# Substitutions in a minibinder against HypA

The starting design is an 88-residue minibinder that lays its first strand alongside a strand of its target, the bacterial hydrogenase nickel incorporation protein HypA. All structures and outcomes here are computed predictions, with no binding measurements behind them.

Target sequence: MHETALVKNLIHKLQRVCVEEKAERVVEVSVWLGALCHMSPDHFTEHFLQEASGTCAEHARLRIEASDDIDDPNAQDVLLQSLELETNDEALP

Starting design: MARAFVEILTFTFEDDDAVIVVEIYLVALRRESGRIIRYIRLPVELYLKDEDGEPVLVAEAVRVREMSEEDYDYMVEALREEKRRRRR

Folding the sequences together gives this model.
């Protein structure tokens, strides 16, 4: 349950970024797993694939960095580190 | 089709009453022409904690600023240094 919520929140963030950047798809996602998020990289990948289905992130490659630091302020979180997007050829800002 | 690389640096400031989340999106957008446009997108979110201690979003703002390559590179390095400092 907690793990599913973390992944759903991440996917919602990716969808928002896709709207803001007018991206057609996410090519790659790099994430940071807090030591207390209760997901191994394999578990995260499984959840990600499930939640990303049908979104702009469905076929994205994943890169995962996992933390051992239980005292990190974000130890219970999953943080988005970087994205690679295929986007429209329009000027921003 | 254009291709964007986005690095995200998140800074969280929290006390007993409030949480401020600053997510800095550092974007390098390569257009089909080969031109690279560099900009930052700066969403800032303010949460106040309710009676149960749960953060509730009460305000947000977004700023976008295009930058030269030199200014972008300087800002990226400065922000990465600040992130490293805050982990310690």
């Amino acid at each position: 349950m907690h793990e599913t919520a973390l992944v759903k929140n991440l996917i919602h963030k990716l969808q928002r970024v896709c709207v803001e950047e007018k991206a057609e798809r996410v090519v790659e996602v790099s994430v940071w797993l807090g030591a207390l998020c209760h997901m191994s990289p394999d578990h995260f990948t499984e959840h990600f694939l499930q939640e990303a289905s049908g979104t702009c992130a469905e076929h994205a490659r994943l890169r995962i960095e996992a933390s051992d630091d239980i005292d990190d302020p974000n130890a219970q979180d999953v943080l988005l580190q970087s994205l690679e997007l295929e986007t429209n050829d329009e000027a921003l800002p | 089709m254009a291709r964007a690389f986005v690095e995200i640096l998140t800074f969280t400031f929290e006390d007993d009453d409030a949480v401020i989340v600053v997510e800095i999106y550092l974007v390098a957008l390569r257009r089909e022409s080969g031109r690279i446009i560099r900009y930052i997108r700066l969403p800032v979110e303010l949460y106040l904690k309710d009676e149960d201690g749960e953060p509730v979003l009460v305000a947000e703002a977004v700023r976008v600023r295009e930058m030269s390559e030199e200014d972008y590179d300087y800002m990226v390095e400065a922000l990465r240094e600040e992130k490293r400092r805050r982990r310690r």

Binder Ala2, Ala4, Val6 and Ile8 form backbone hydrogen bonds with target Thr87, Leu85, Leu83 and Gln81, respectively. The binder's second and third strands face the target helix bearing Lys13, Val17, Glu20 and Glu21, and also meet the target's acidic tail around Asp89.

Each design is made from, and compared with, the reference: the best design so far, initially the starting one.

## A4L + E32K

Binder Ala4 pairs with the backbone of target Leu85, while Glu32, in a loop, lies against the like-charged target Asp89. Together, the substitutions are predicted to be harmless, and the reference stays. Leu4 keeps the pairing and touches target Thr87, whereas Lys32 finds no lasting partner. Their separate effects are unknown.

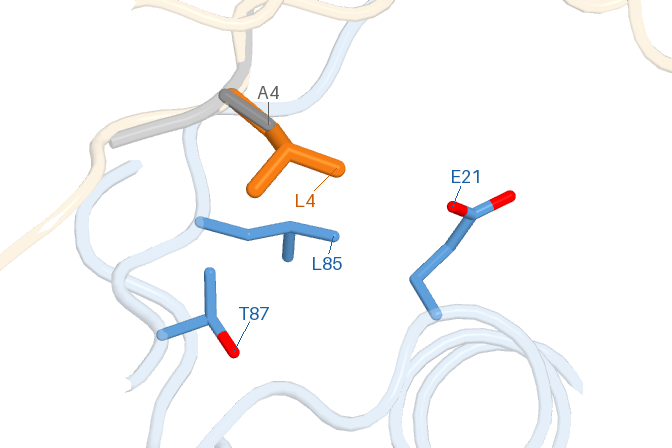
A4L beside target Glu21, Leu85 and Thr87, with the old side chain gray, the new one orange and target residues blue. In every panel, a dashed line is a polar contact in that particular model; the text follows the consensus of the predictions, so the two can differ.

## Y25W

On the binder's second strand, Tyr25 rests against target Val17. Tryptophan is predicted to be harmful and is not kept. It contacts target Lys13 and Leu80 instead, the binder shifts, and binder Tyr39 loses its hydrogen bond to target Glu21. The larger ring may not fit the original arrangement.

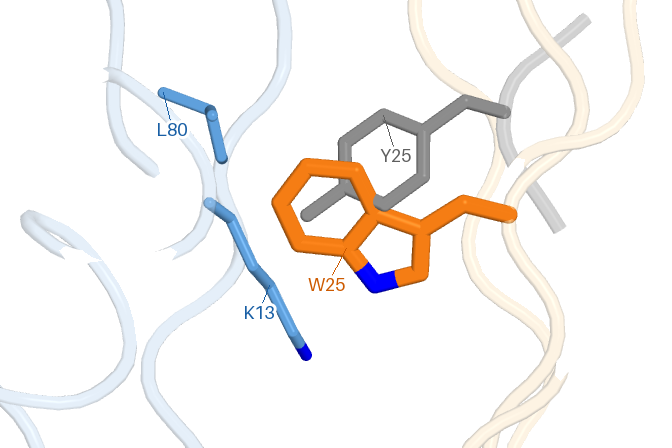
Y25W near target Lys13 and Leu80, with the old binder overlaid on the new pose.

## R31L

Binder Arg31, also on the second strand, forms a salt bridge with target Asp89. Leucine is predicted to be helpful, and this design becomes the reference. Leu31 only grazes the target's tail, but binder Ile37 now meets target Leu92, and binder Lys83 hydrogen-bonds to the backbone of target Gln81. The benefit may therefore be indirect.

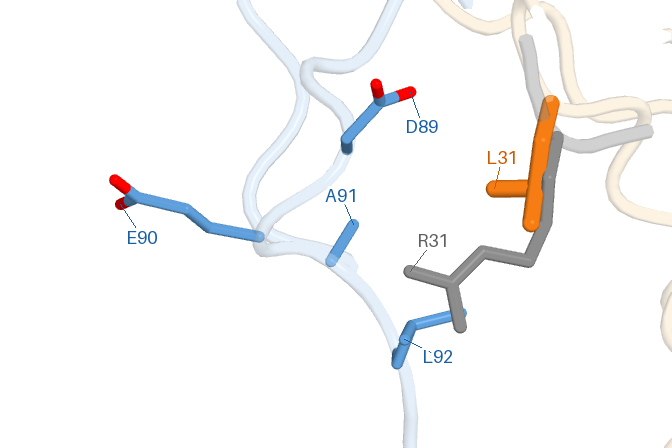
R31L with target Asp89, Glu90, Ala91 and Leu92.

## E45Q

On the third strand, binder Glu45 pairs its charge with target Arg16. Glutamine is predicted to be tolerated, leaving the reference unchanged. It scarcely reaches that arginine, which suggests the salt bridge contributes little.

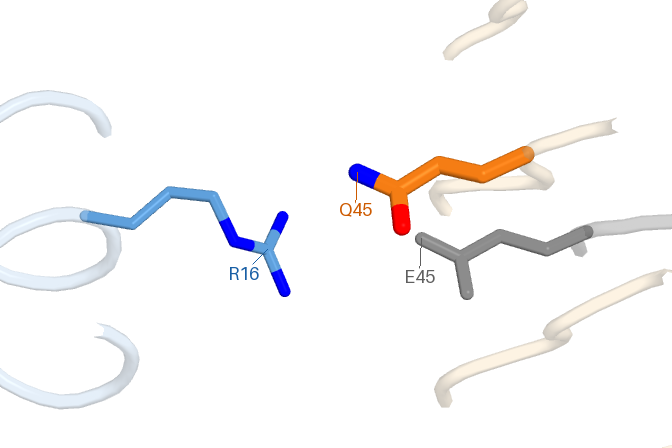
E45Q beside target Arg16.

## M1R

The binder's Met1 lies against target Glu24, Glu86 and Asn88. Arginine here is predicted to be harmless and is not carried forward. It forms salt bridges with both glutamates, but at a chain end, flexibility and competition from water may offset that attraction.

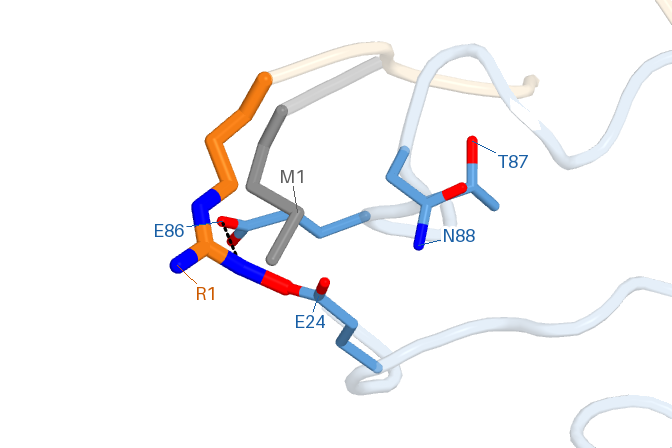
M1R among target Glu24, Glu86, Thr87 and Asn88.

## I8N + R87V

Binder Ile8 touches target Leu80 and Leu83 and pairs with Gln81, while binder Arg87 contacts target Trp32, Glu65 and Gln81. The combination is predicted to be neutral, so the reference stands. Asn8 preserves the backbone pairing and hydrogen-bonds to target Lys13; Val87 retains only the tryptophan contact. New polar contacts may compensate for those lost.

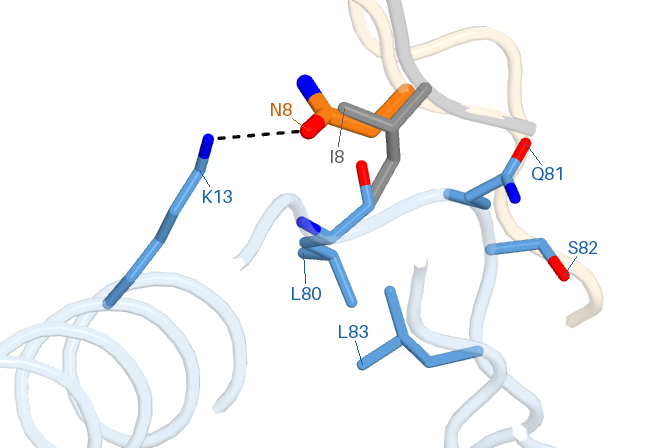
I8N with target Lys13 and Leu80 through Leu83.

## A2L

Binder Ala2 makes a backbone hydrogen bond with target Thr87. Leucine is predicted to be damaging and is dropped. The bond survives, and Leu2 presses against target Thr87 and Glu90, while binder Glu32 now lies near target Glu90 rather than Asp89. The added bulk may push the tail into a less favorable position.

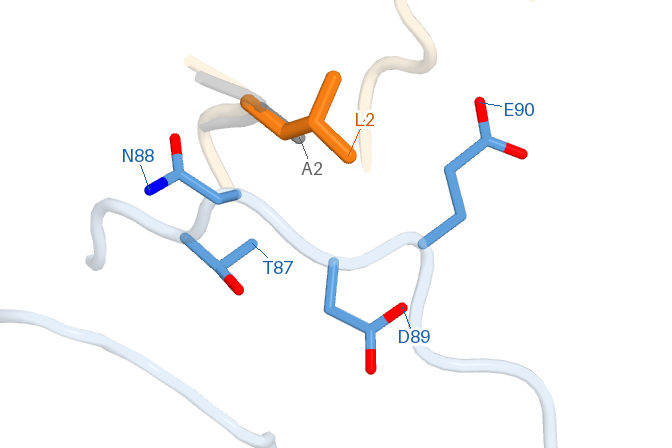
A2L beside target Thr87 through Glu90.

## R41A

From the third strand, binder Arg41 hydrogen-bonds to the backbone of target Glu20 and forms a salt bridge with Glu21. Alanine is predicted to be severely harmful, so arginine stays. Ala41 has no stable contact with the target, suggesting that the long, positive side chain anchors the binder to this acidic end of the helix.

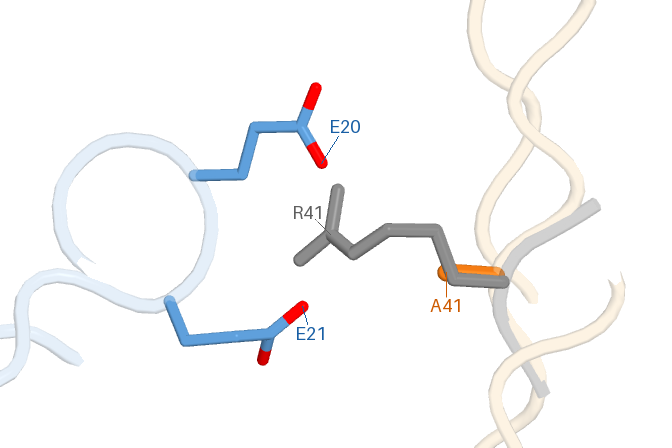
R41A facing target Glu20 and Glu21.

## V27K

Binder Val27, on the second strand, only brushes target Glu21. Lysine is predicted to be highly damaging and is rejected. It gains a salt bridge to Glu21, but binder Tyr39 loses its packing there and binder Arg41 loses its bond to the target backbone. Lysine probably crowds a site that its neighbors already serve.

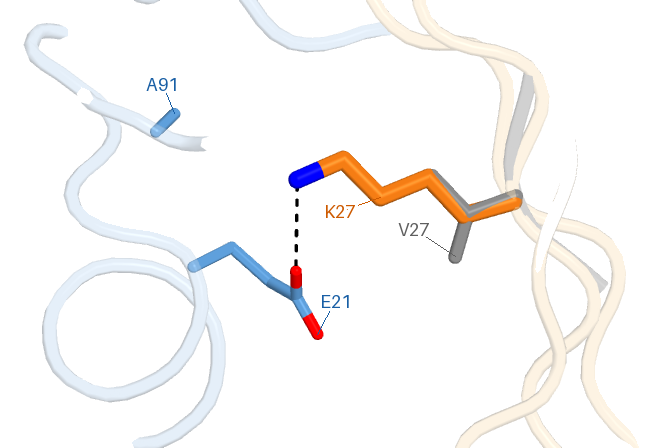
V27K with target Glu21 and Ala91.

## I8T

Binder Ile8 sits against target Leu80 and Leu83, its backbone paired with Gln81. Threonine is predicted to be tolerated, without displacing the reference. It keeps the pairing and the Leu80 contact, so a large hydrophobic side chain seems optional here.

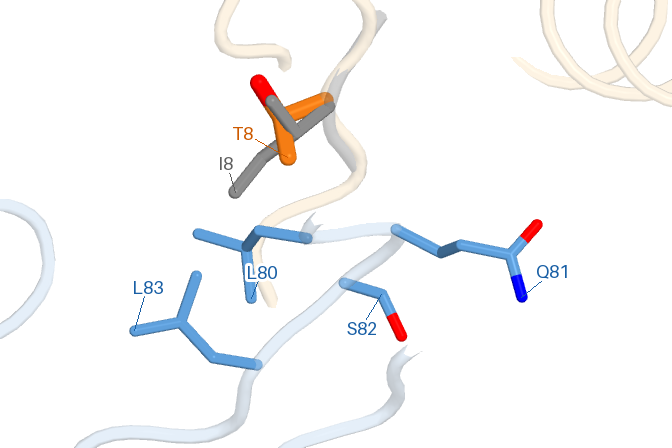
I8T alongside target Leu80 through Leu83.

## A4N

Binder Ala4 engages target Leu85 through its backbone. The change to asparagine is predicted to be very harmful and is discarded. Asn4 adds hydrogen bonds to target Glu21 and Thr87, yet binder Ile37 and Tyr39 lose contact with target Leu92 and Pro93, respectively. Since leucine is tolerated here, at least alongside E32K, polarity is a likelier problem than size.

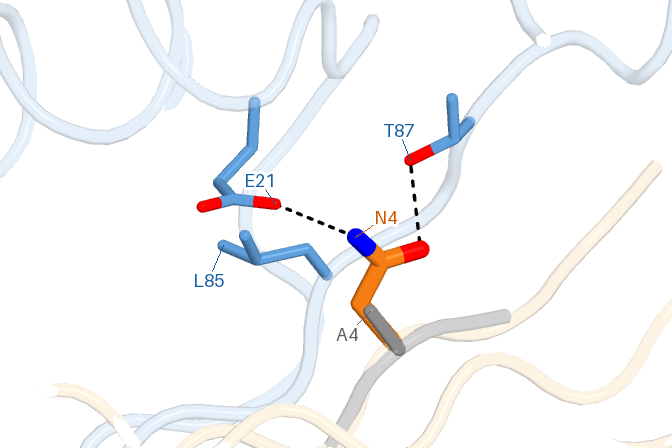
A4N near target Glu21, Leu85 and Thr87.

## L29K

On the second strand, binder Leu29 makes only glancing contact with target Thr87, Ala91 and Leu92. Lysine is predicted to be advantageous and joins R31L in the reference. It hydrogen-bonds to target Thr87 and the backbone of Asn88 and Glu90. Its amino group suits exposed carbonyl oxygens and may help hold the acidic tail in place.

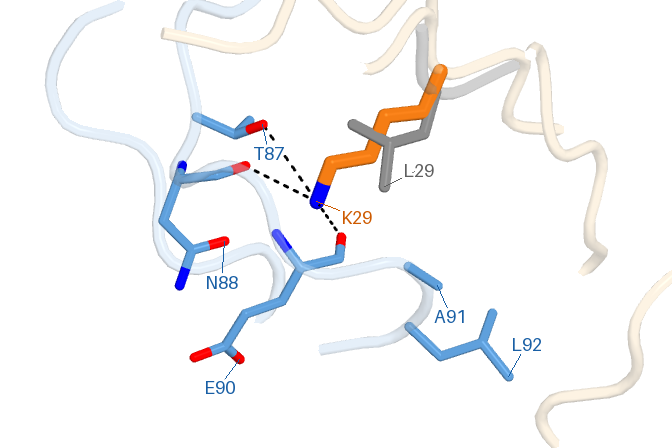
L29K among target Thr87, Asn88, Glu90, Ala91 and Leu92.

## I8D

In this reference, binder Ile8 still touches target Leu80 and Leu83 and pairs with Gln81. Aspartate is predicted to be harmful and is not adopted. It forms a salt bridge with target Lys13 but loses the backbone pairing, and binder Lys83 also loses contacts with target Gln81. Asparagine and threonine both preserve that pairing, which may explain the difference.

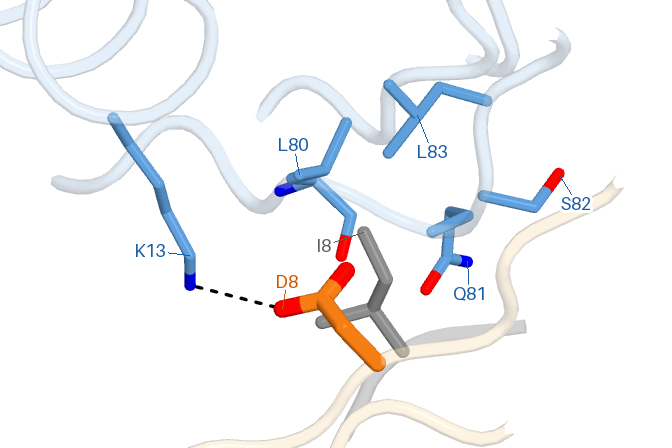
I8D with target Lys13 and Leu80 through Leu83.

## F5H

Phe5, on the binder's first strand, leans on target Ser82. Histidine is predicted to be harmless, and the reference is unchanged. His5 hydrogen-bonds to target Glu84 while binder Arg3 loses its packing there, perhaps an even exchange.

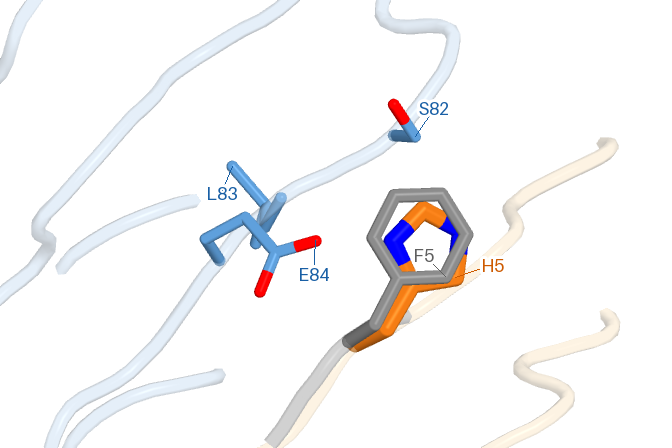
F5H beside target Ser82, Leu83 and Glu84.

## Y39R + P43R

On the third strand, binder Tyr39 hydrogen-bonds to target Glu21 and touches Leu92 and Pro93; binder Pro43 has no consistent target contact. The pair is predicted to be helpful, and both enter the reference. Arg39 forms a salt bridge with target Glu21 and hydrogen-bonds to the backbone of Ala91. Arg43 pairs with target Glu20, despite lying near the positive target Arg16. Better charge matching is a plausible reason, though neither substitution can be credited alone.

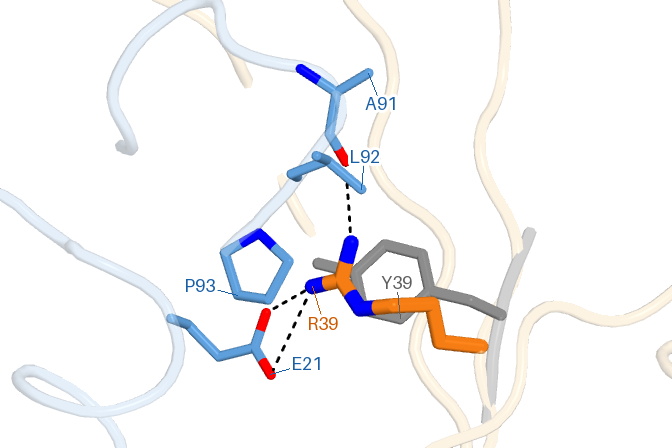
Y39R with target Glu21, Ala91, Leu92 and Pro93.

## R88M

The binder's terminal Arg88 hardly reaches target Asp69. Methionine is predicted to be neutral and is not retained. It makes no persistent contact, as might be expected at the fringe of the interface.

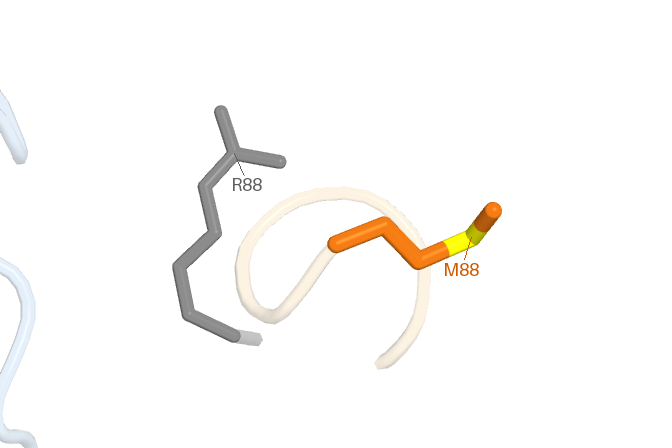
R88M, with the old binder overlaid on the new pose and no target residue near enough to draw.

## I37V

Binder Ile37, on the third strand, rests on target Ala91. Valine is predicted to be tolerated, and the reference holds. It keeps that contact, and binder Lys29 regains a hydrogen bond to target Thr87, so isoleucine's extra carbon appears dispensable.

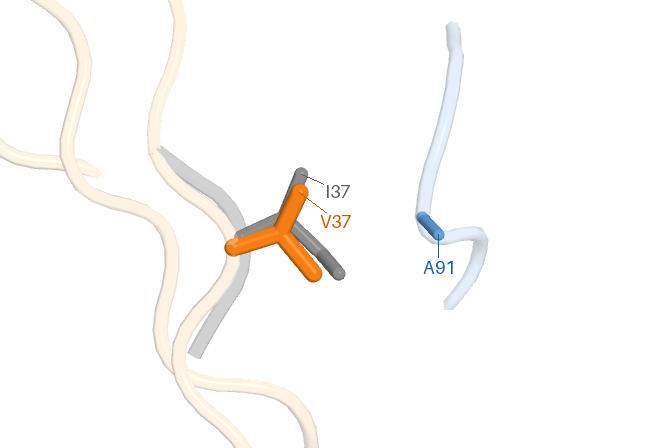
I37V beside target Ala91.

## What HypA wants from a binder

The best design carries R31L + L29K + Y39R + P43R, a combination predicted to be strongly advantageous over the start.

Final design: MARAFVEILTFTFEDDDAVIVVEIYLVAKRLESGRIIRRIRLRVELYLKDEDGEPVLVAEAVRVREMSEEDYDYMVEALREEKRRRRR

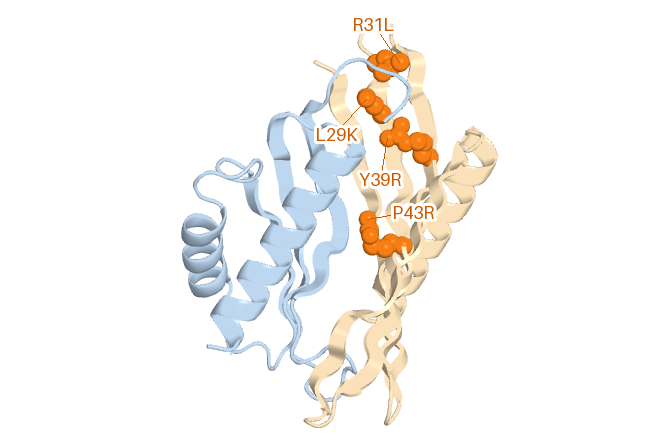
The final complex, with the target pale blue, the binder pale orange and side chains that differ from the start as orange spheres.

The predictions favor unbroken backbone pairing from binder positions 2, 4, 6 and 8 to the target strand. Alanine suits position 2, nonpolar side chains suit 4 and 6, and position 8 accepts hydrophobic or neutral polar ones. Against target Glu20 and Glu21, they favor binder Arg41, joined by arginines at 39 and 43. Beside the target's tail, they favor lysine at binder position 29 to reach backbone oxygens, and leucine at 31.

The binder changes to avoid, by these predictions, are extra bulk at 2 or 25, asparagine at 4, aspartate at 8, lysine at 27 and truncation of Arg41. A new salt bridge or hydrogen bond is not enough by itself, and appears to be a poor trade when it disturbs the strand pairing or the hold on the helix.